Nanobody designs against a Bombus PDZ and LIM domain protein 4-like target

Target, PDZ and LIM domain protein 4-like: MDVDIKLSRSSNQAWGFRLSGGADFSFPMTVVRVSLGGLADQAGLKAGDIVTKVNGEAIQHLRHCEVRERLVNSGNEIMLSVVRNLKFKRAV

Starting nanobody, numbered sequentially along the chain: DVQLVESGGGLVQPGGSLRLSCAASESIIRRHFMAWYRQGPGEQRELVAVIARDGNTAYADSVKGRFTISRDNAKNMVYLLMSNLRPEDTAVYYCNRLAYTPWGQGTQVTVSS

Backbone model:
């Protein structure tokens, strides 16, 4: 089930999540941590969410660093599309 | 643009098995996460299985233990082996590079006595 999570911030505020994965990994771009009470937490992002799109564009072909760069270049508003009912085995 | 063509659907009795196939127009499957989705009557499209480049897999709880996603990079194919099928597995099944547009036409699976 795809869920769209919209995040907005003031300049240089932390989003409050960490990512792992990408096209260069054995698992897709995945939220691995959400800071309690942070912007991402308040917007409904959850640890384990698989990120499928950034700002409406599919990102499965992008390496980890390329997805991070896209997020940085999006400034103070981003939308993440996520799937949250699958878990990869042995996500090392 | 890569074209993905689904096939192998049909009518099957509860408890039966089917193998779906996904053919790509180019040698791109080996470089991507590949997925099967399904959409039942009046339902939203749901992700049921994903396979990584290295063969690592993930499944929705509703199909875990019954469905197996696999790939054959030499033939540029992705498969979904469905066993112990139930009426609630009735859906159009789609192959995709994990949420890319456009979607293919899919292949209909109907599980009915």

All structures and changes in binding described here were predicted computationally, and none was measured.

The first design changed the nanobody's asparagine 56 to glycine in CDR2 and was predicted to bind far worse than the start. Asn56 had hydrogen-bonded to the backbone of target Ser26 and Lys89 and rested against Phe88, bridging distant parts of the target chain. Glycine has no side chain to do this, which may be why no reliable complex emerged.

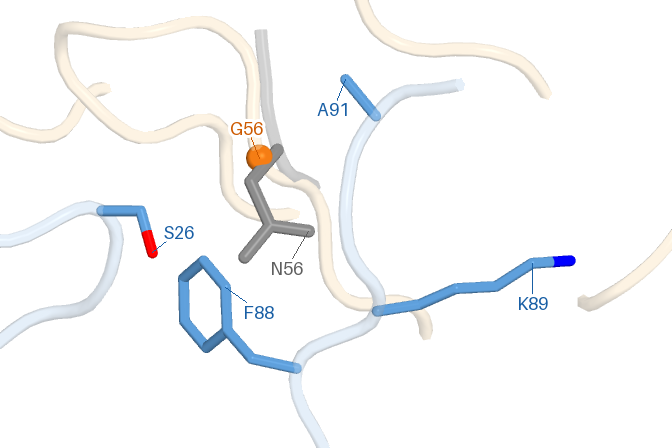
Asparagine 56 to glycine near target Ser26, Phe88 and Lys89, with the old side chain gray, the new one orange and target residues blue. Only one of the repeated predictions is pictured each time, with dashes for its possible hydrogen bonds; the text follows the consensus of the predictions, so the two can differ.

Changing alanine 58 to phenylalanine, also in CDR2, gave far worse predicted binding. The alanine had sat against target Leu86 and Phe88, whereas the ring met Phe27 and Phe88. Binder Asn56 lost its hold on target Phe88 and Lys89, and binder Tyr100 its bond to the target's His61 backbone. Binder Asp61 gained a salt bridge to target Lys87, but binder Lys64 approached the like-charged target Lys89. The ring seemed to wedge the partners out of position.

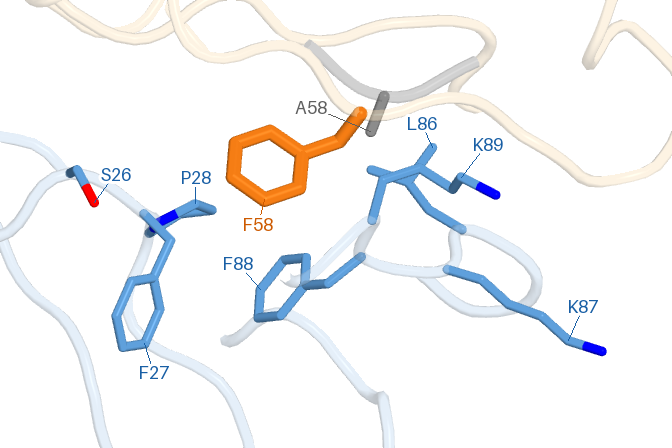
Alanine 58 to phenylalanine near target Phe27, Leu86 and Phe88.

Next came phenylalanine 33 to leucine in CDR1, with arginine 53 to asparagine and tyrosine 59 to tryptophan in CDR2. This design was predicted to bind far worse and had no dependable pose. Phe33 had lain against target Gly22, Phe27 and Pro28, while the other two only grazed the target. Losing that flat ring was a plausible cause, though the replacements could not be separated.

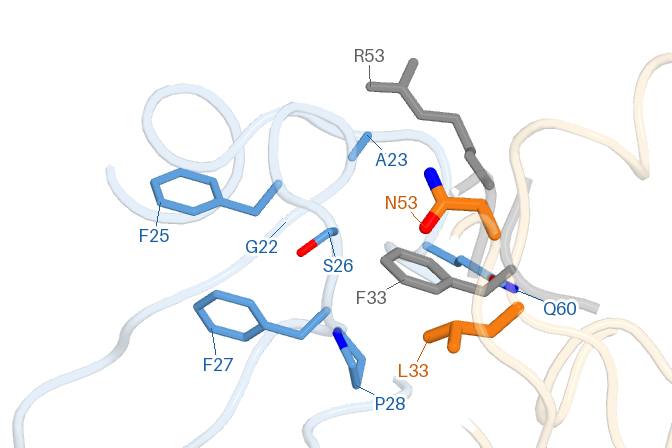
Phenylalanine 33 to leucine and arginine 53 to asparagine near target Gly22, Ala23, Phe27 and Pro28.

With alanine 58 to tyrosine, the nanobody was predicted to bind far worse, and its placement was uncertain. Like phenylalanine, tyrosine probably needed more room than target Leu86 and Phe88 allowed.

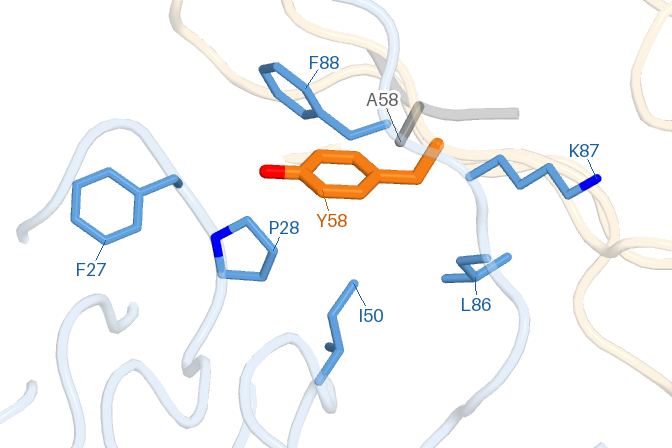
Alanine 58 to tyrosine near target Phe27, Leu86 and Phe88.

Valine 50 to leucine in CDR2, paired with tyrosine 100 to threonine in CDR3, was predicted to bind far worse. Val50 had touched target Phe88, and Tyr100 had leaned on the target's Ala58 and Gln60 while hydrogen-bonding to Gln60 and His61. Leucine might have crowded its site, or threonine fallen short of its own, but there was no trustworthy complex to tell from.

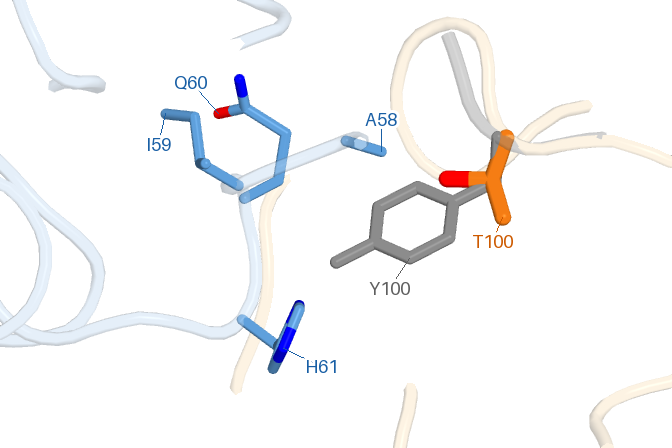
Tyrosine 100 to threonine, overlaid on the earlier pose, near target Ala58, Gln60 and His61.

Another design combined phenylalanine 33 to valine, threonine 57 to isoleucine in CDR2, and tyrosine 100 to asparagine. It was predicted to bind far worse, with no convincing pose. Thr57 had only brushed target Lys87 and Phe88, so suspicion fell on shrinking the aromatic residues that covered the target's Phe27–Pro28 and Gln60–His61 loops.

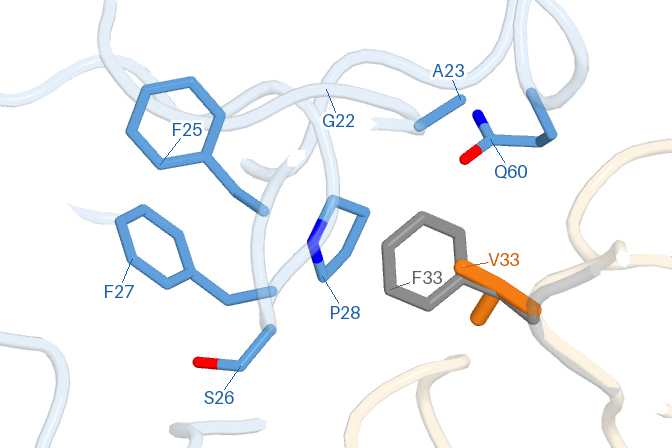
Phenylalanine 33 to valine, overlaid on the earlier pose, near target Gly22, Phe27 and Pro28.

On its own, phenylalanine 33 to tyrosine led to far worse predicted binding and an unresolved interface. Only a hydroxyl had been added. I inferred a close-fitting site against target Gly22, Phe27 and Pro28, with little room or no partner for a polar tip.

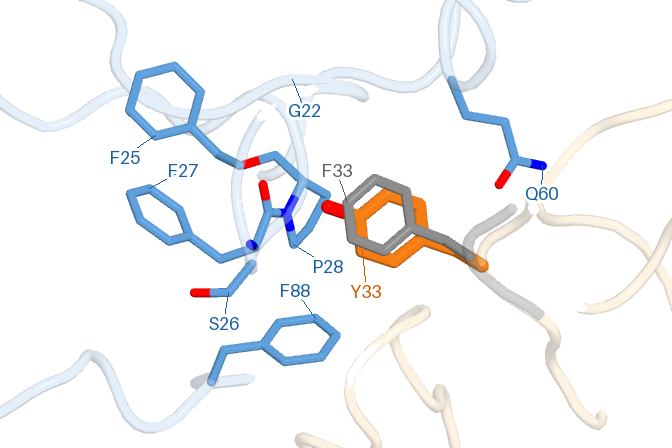
Phenylalanine 33 to tyrosine near target Gly22, Phe27 and Pro28.

The design with asparagine 56 to aspartate was predicted to bind worse. Aspartate lost the bonds to the target's Ser26 and Lys89 backbone and merely skimmed Phe88 and Arg90, while binder Ala52 came away from target Ser26. Aspartate matches asparagine in shape but cannot donate a hydrogen bond from its charged side chain, so the amide itself appeared to matter.

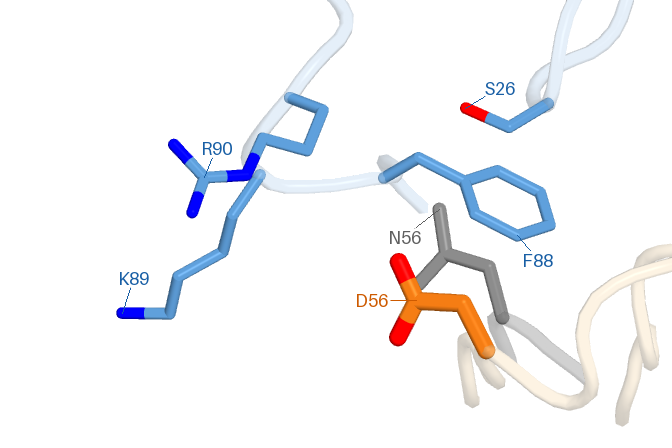
Asparagine 56 to aspartate near target Ser26, Phe88, Lys89 and Arg90.

For asparagine 56 to methionine, the prediction was far worse binding, without a credible arrangement of the chains. Methionine offers hydrophobic surface but no substitute for the amide's bonds to the target backbone. Together with glycine and aspartate, it pointed to a specific polar requirement here.

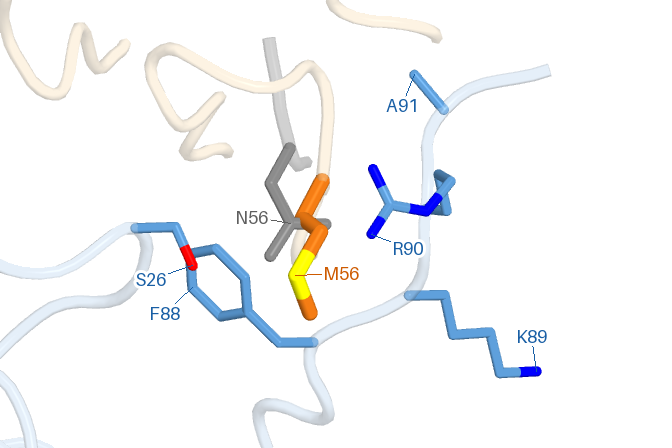
Asparagine 56 to methionine near target Ser26, Phe88 and Lys89.

Arginine 53 to tyrosine and aspartate 54 to histidine, made together in CDR2, were predicted to make the nanobody bind far worse. Arg53 had scarcely reached target Ala23 and Asp24, and Asp54 had rested on Ser26. Two rings may have fitted poorly beside this target loop, but the pose was too uncertain to implicate either.

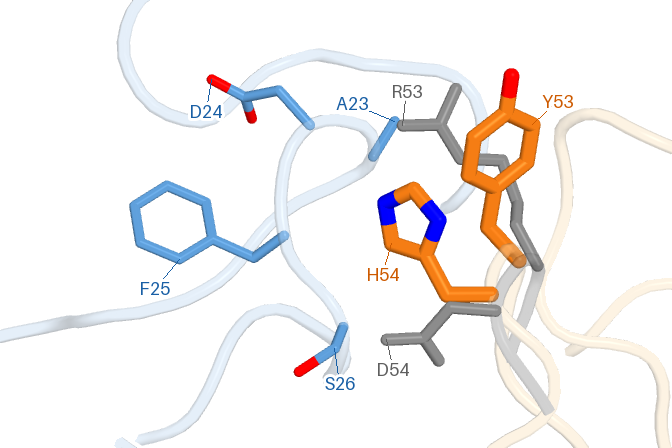
Arginine 53 to tyrosine and aspartate 54 to histidine, overlaid on the earlier pose, near target Ala23, Asp24 and Ser26.

Alanine 58 to asparagine produced a design predicted to bind far worse, with no reliable docking. Even a modest polar side chain was poorly tolerated against target Leu86 and Phe88. Every enlargement here had fared badly, suggesting a shortage of space.

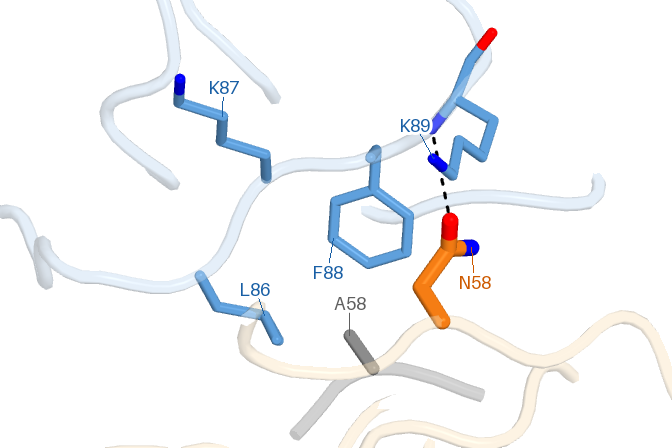
Alanine 58 to asparagine near target Leu86, Lys87 and Phe88.

Histidine 32 to glutamine in CDR1 was then combined with tyrosine 100 to methionine. The design was predicted to bind better and became the current lead. Gln32 only grazed target Gln60 and His61, where His32 had pressed on His61. Met100 gave up the tyrosine's hydrogen bonds but lay against both target residues, and binder Arg97 gained a backbone hydrogen bond to target Gln60. A long, flexible side chain may have let CDR3 settle more closely, although neither replacement was tested alone.

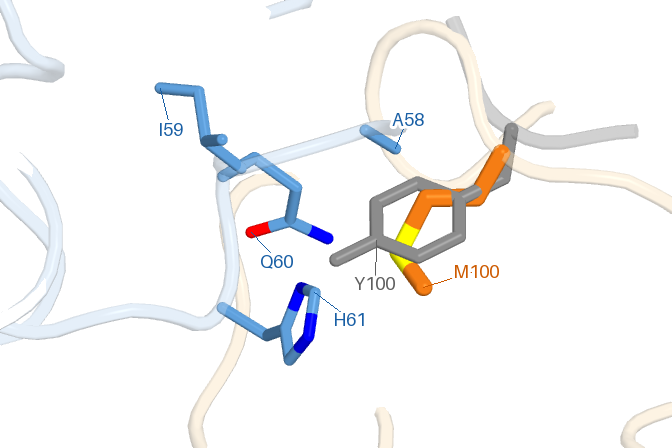
Tyrosine 100 to methionine near target Ala58, Gln60 and His61.

On this lead, tyrosine 59 to phenylalanine with leucine 98 to proline in CDR3 gave far worse predicted binding and no dependable complex. Tyr59 had been peripheral, whereas Leu98 had nestled against target Pro28, Thr52 and Gln60. Proline was the likelier culprit, since it shortens the side chain and constrains the backbone next to binder Arg97.

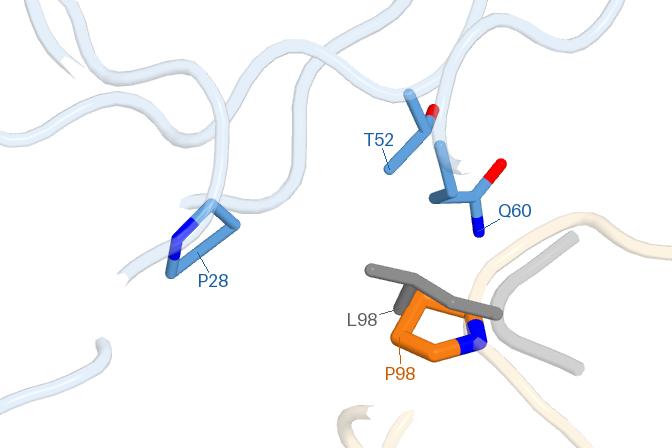
Leucine 98 to proline near target Pro28, Thr52 and Gln60.

With threonine 57 to isoleucine alone, the design was predicted to bind about as well as the current lead, and it was not kept. Threonine had brushed target Lys87 and Phe88, and isoleucine brushed only Phe88. The side chain apparently contributed little.

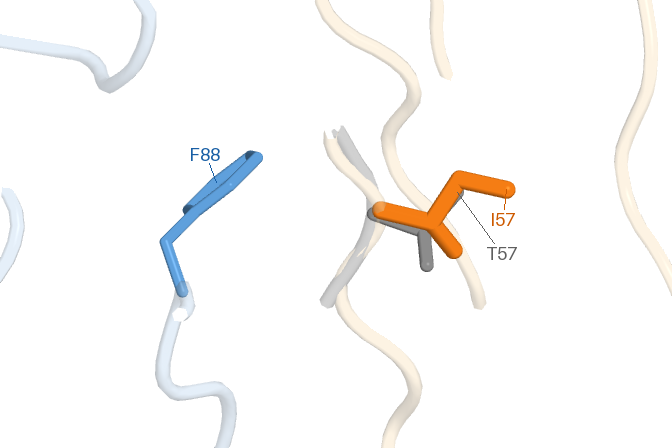
Threonine 57 to isoleucine near target Phe88.

Alanine 58 to glycine was predicted to bind better, and this design became the current lead. Glycine made only light contact with target Leu86, Lys87 and Phe88, which alanine had packed against. Binder Asp54 gained a salt bridge to target Arg90, and binder Asn56 traded its Phe88 contact for packing and a backbone-directed hydrogen bond to that arginine. Removing the methyl group probably let CDR2 approach the target strand more closely, consistent with the cost of larger residues.

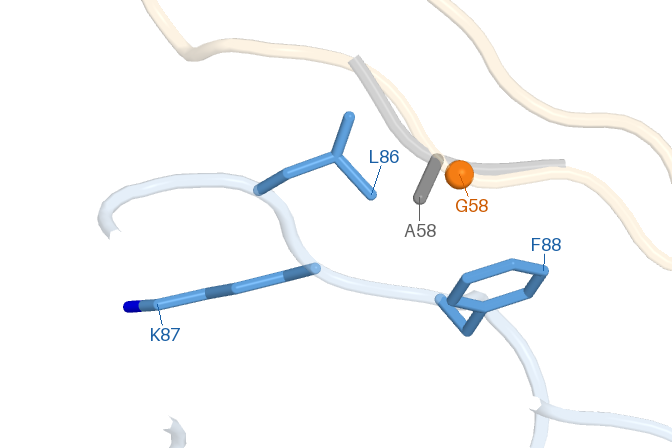
Alanine 58 to glycine near target Leu86, Lys87 and Phe88.

A design carrying alanine 52 to leucine and tyrosine 59 to lysine in CDR2, plus arginine 97 to tyrosine in CDR3, was predicted to bind far worse than the current lead. In that lead, Ala52 touched target Ser26, Tyr59 paired backbone to backbone with target Lys87, and Arg97 bonded through its backbone to target Gln60. Crowding at Ser26 or added positive charge near the target's lysines could have been responsible, but no reliable pose was available to decide.

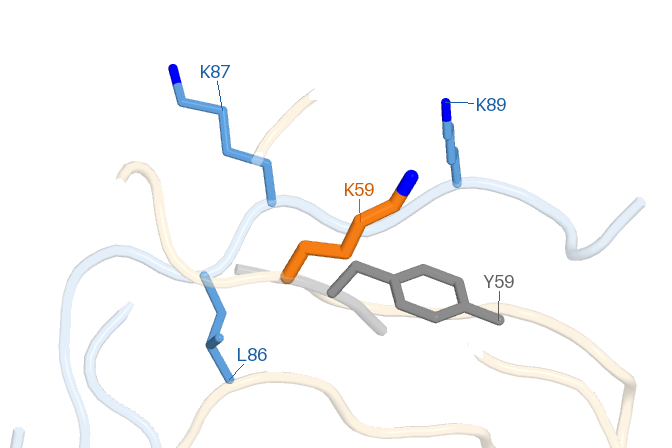
Tyrosine 59 to lysine near target Leu86, Lys87 and Lys89.

Threonine 57 to glutamate, tyrosine 59 to leucine and, in CDR3, threonine 101 to glycine together gave a design predicted to bind better, which became the current lead. Positions 57 and 59 kept their backbone bonds to target Lys89 and Lys87, respectively, and position 101 made no lasting contact before or after. Binder Asn56 regained target Phe88. Glutamate may have suited this basic stretch, but it formed no salt bridge, and the contacts did not reveal which replacement helped.

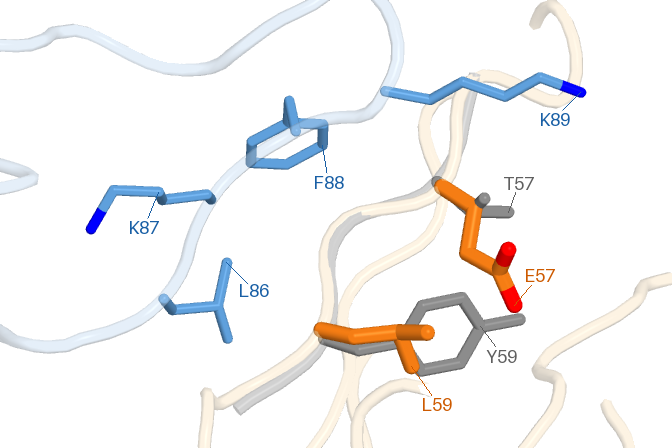
Threonine 57 to glutamate and tyrosine 59 to leucine near target Lys87, Phe88 and Lys89.

That design was the best overall, predicted to bind far better than the start and with a confidently modelled interface. It carried Gln32, Glu57, Gly58, Leu59, Met100 and Gly101.

Final nanobody: DVQLVESGGGLVQPGGSLRLSCAASESIIRRQFMAWYRQGPGEQRELVAVIARDGNEGLADSVKGRFTISRDNAKNMVYLLMSNLRPEDTAVYYCNRLAMGPWGQGTQVTVSS

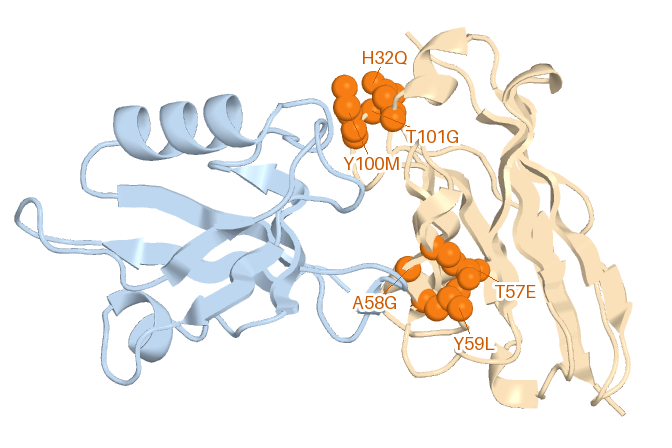
The final complex, with the target pale blue, the binder pale orange and side chains that differ from the start shown as orange spheres.

Against this target, the predictions favored a binder that ran alongside the Asn85 to Lys89 stretch, pairing with its backbone through binder positions 57, 59 and 61. That arrangement went with glycine at 58, an asparagine amide at 56 bonding to the backbone of target Ser26 and Arg90, and aspartate at 54 meeting Arg90's charge. Binder Leu47 and Val50 supplied hydrophobic cover for target Val83, Leu86 and Phe88.

Elsewhere, the predictions favored phenylalanine at binder position 33 against target Gly22, Phe27 and Pro28. The best design also kept leucine at 98, used methionine at 100 against target Gln60 and His61, and held Gln60 through backbone bonds from positions 33 and 97. The clearest things to avoid were anything larger than alanine at 58, loss of the amide at 56 and a hydroxyl on the ring at 33. Smaller residues at 33, short polar ones at 100, proline at 98 and extra bulk at 50, 52 or 54 also looked unfavorable, though each was seen only alongside other replacements.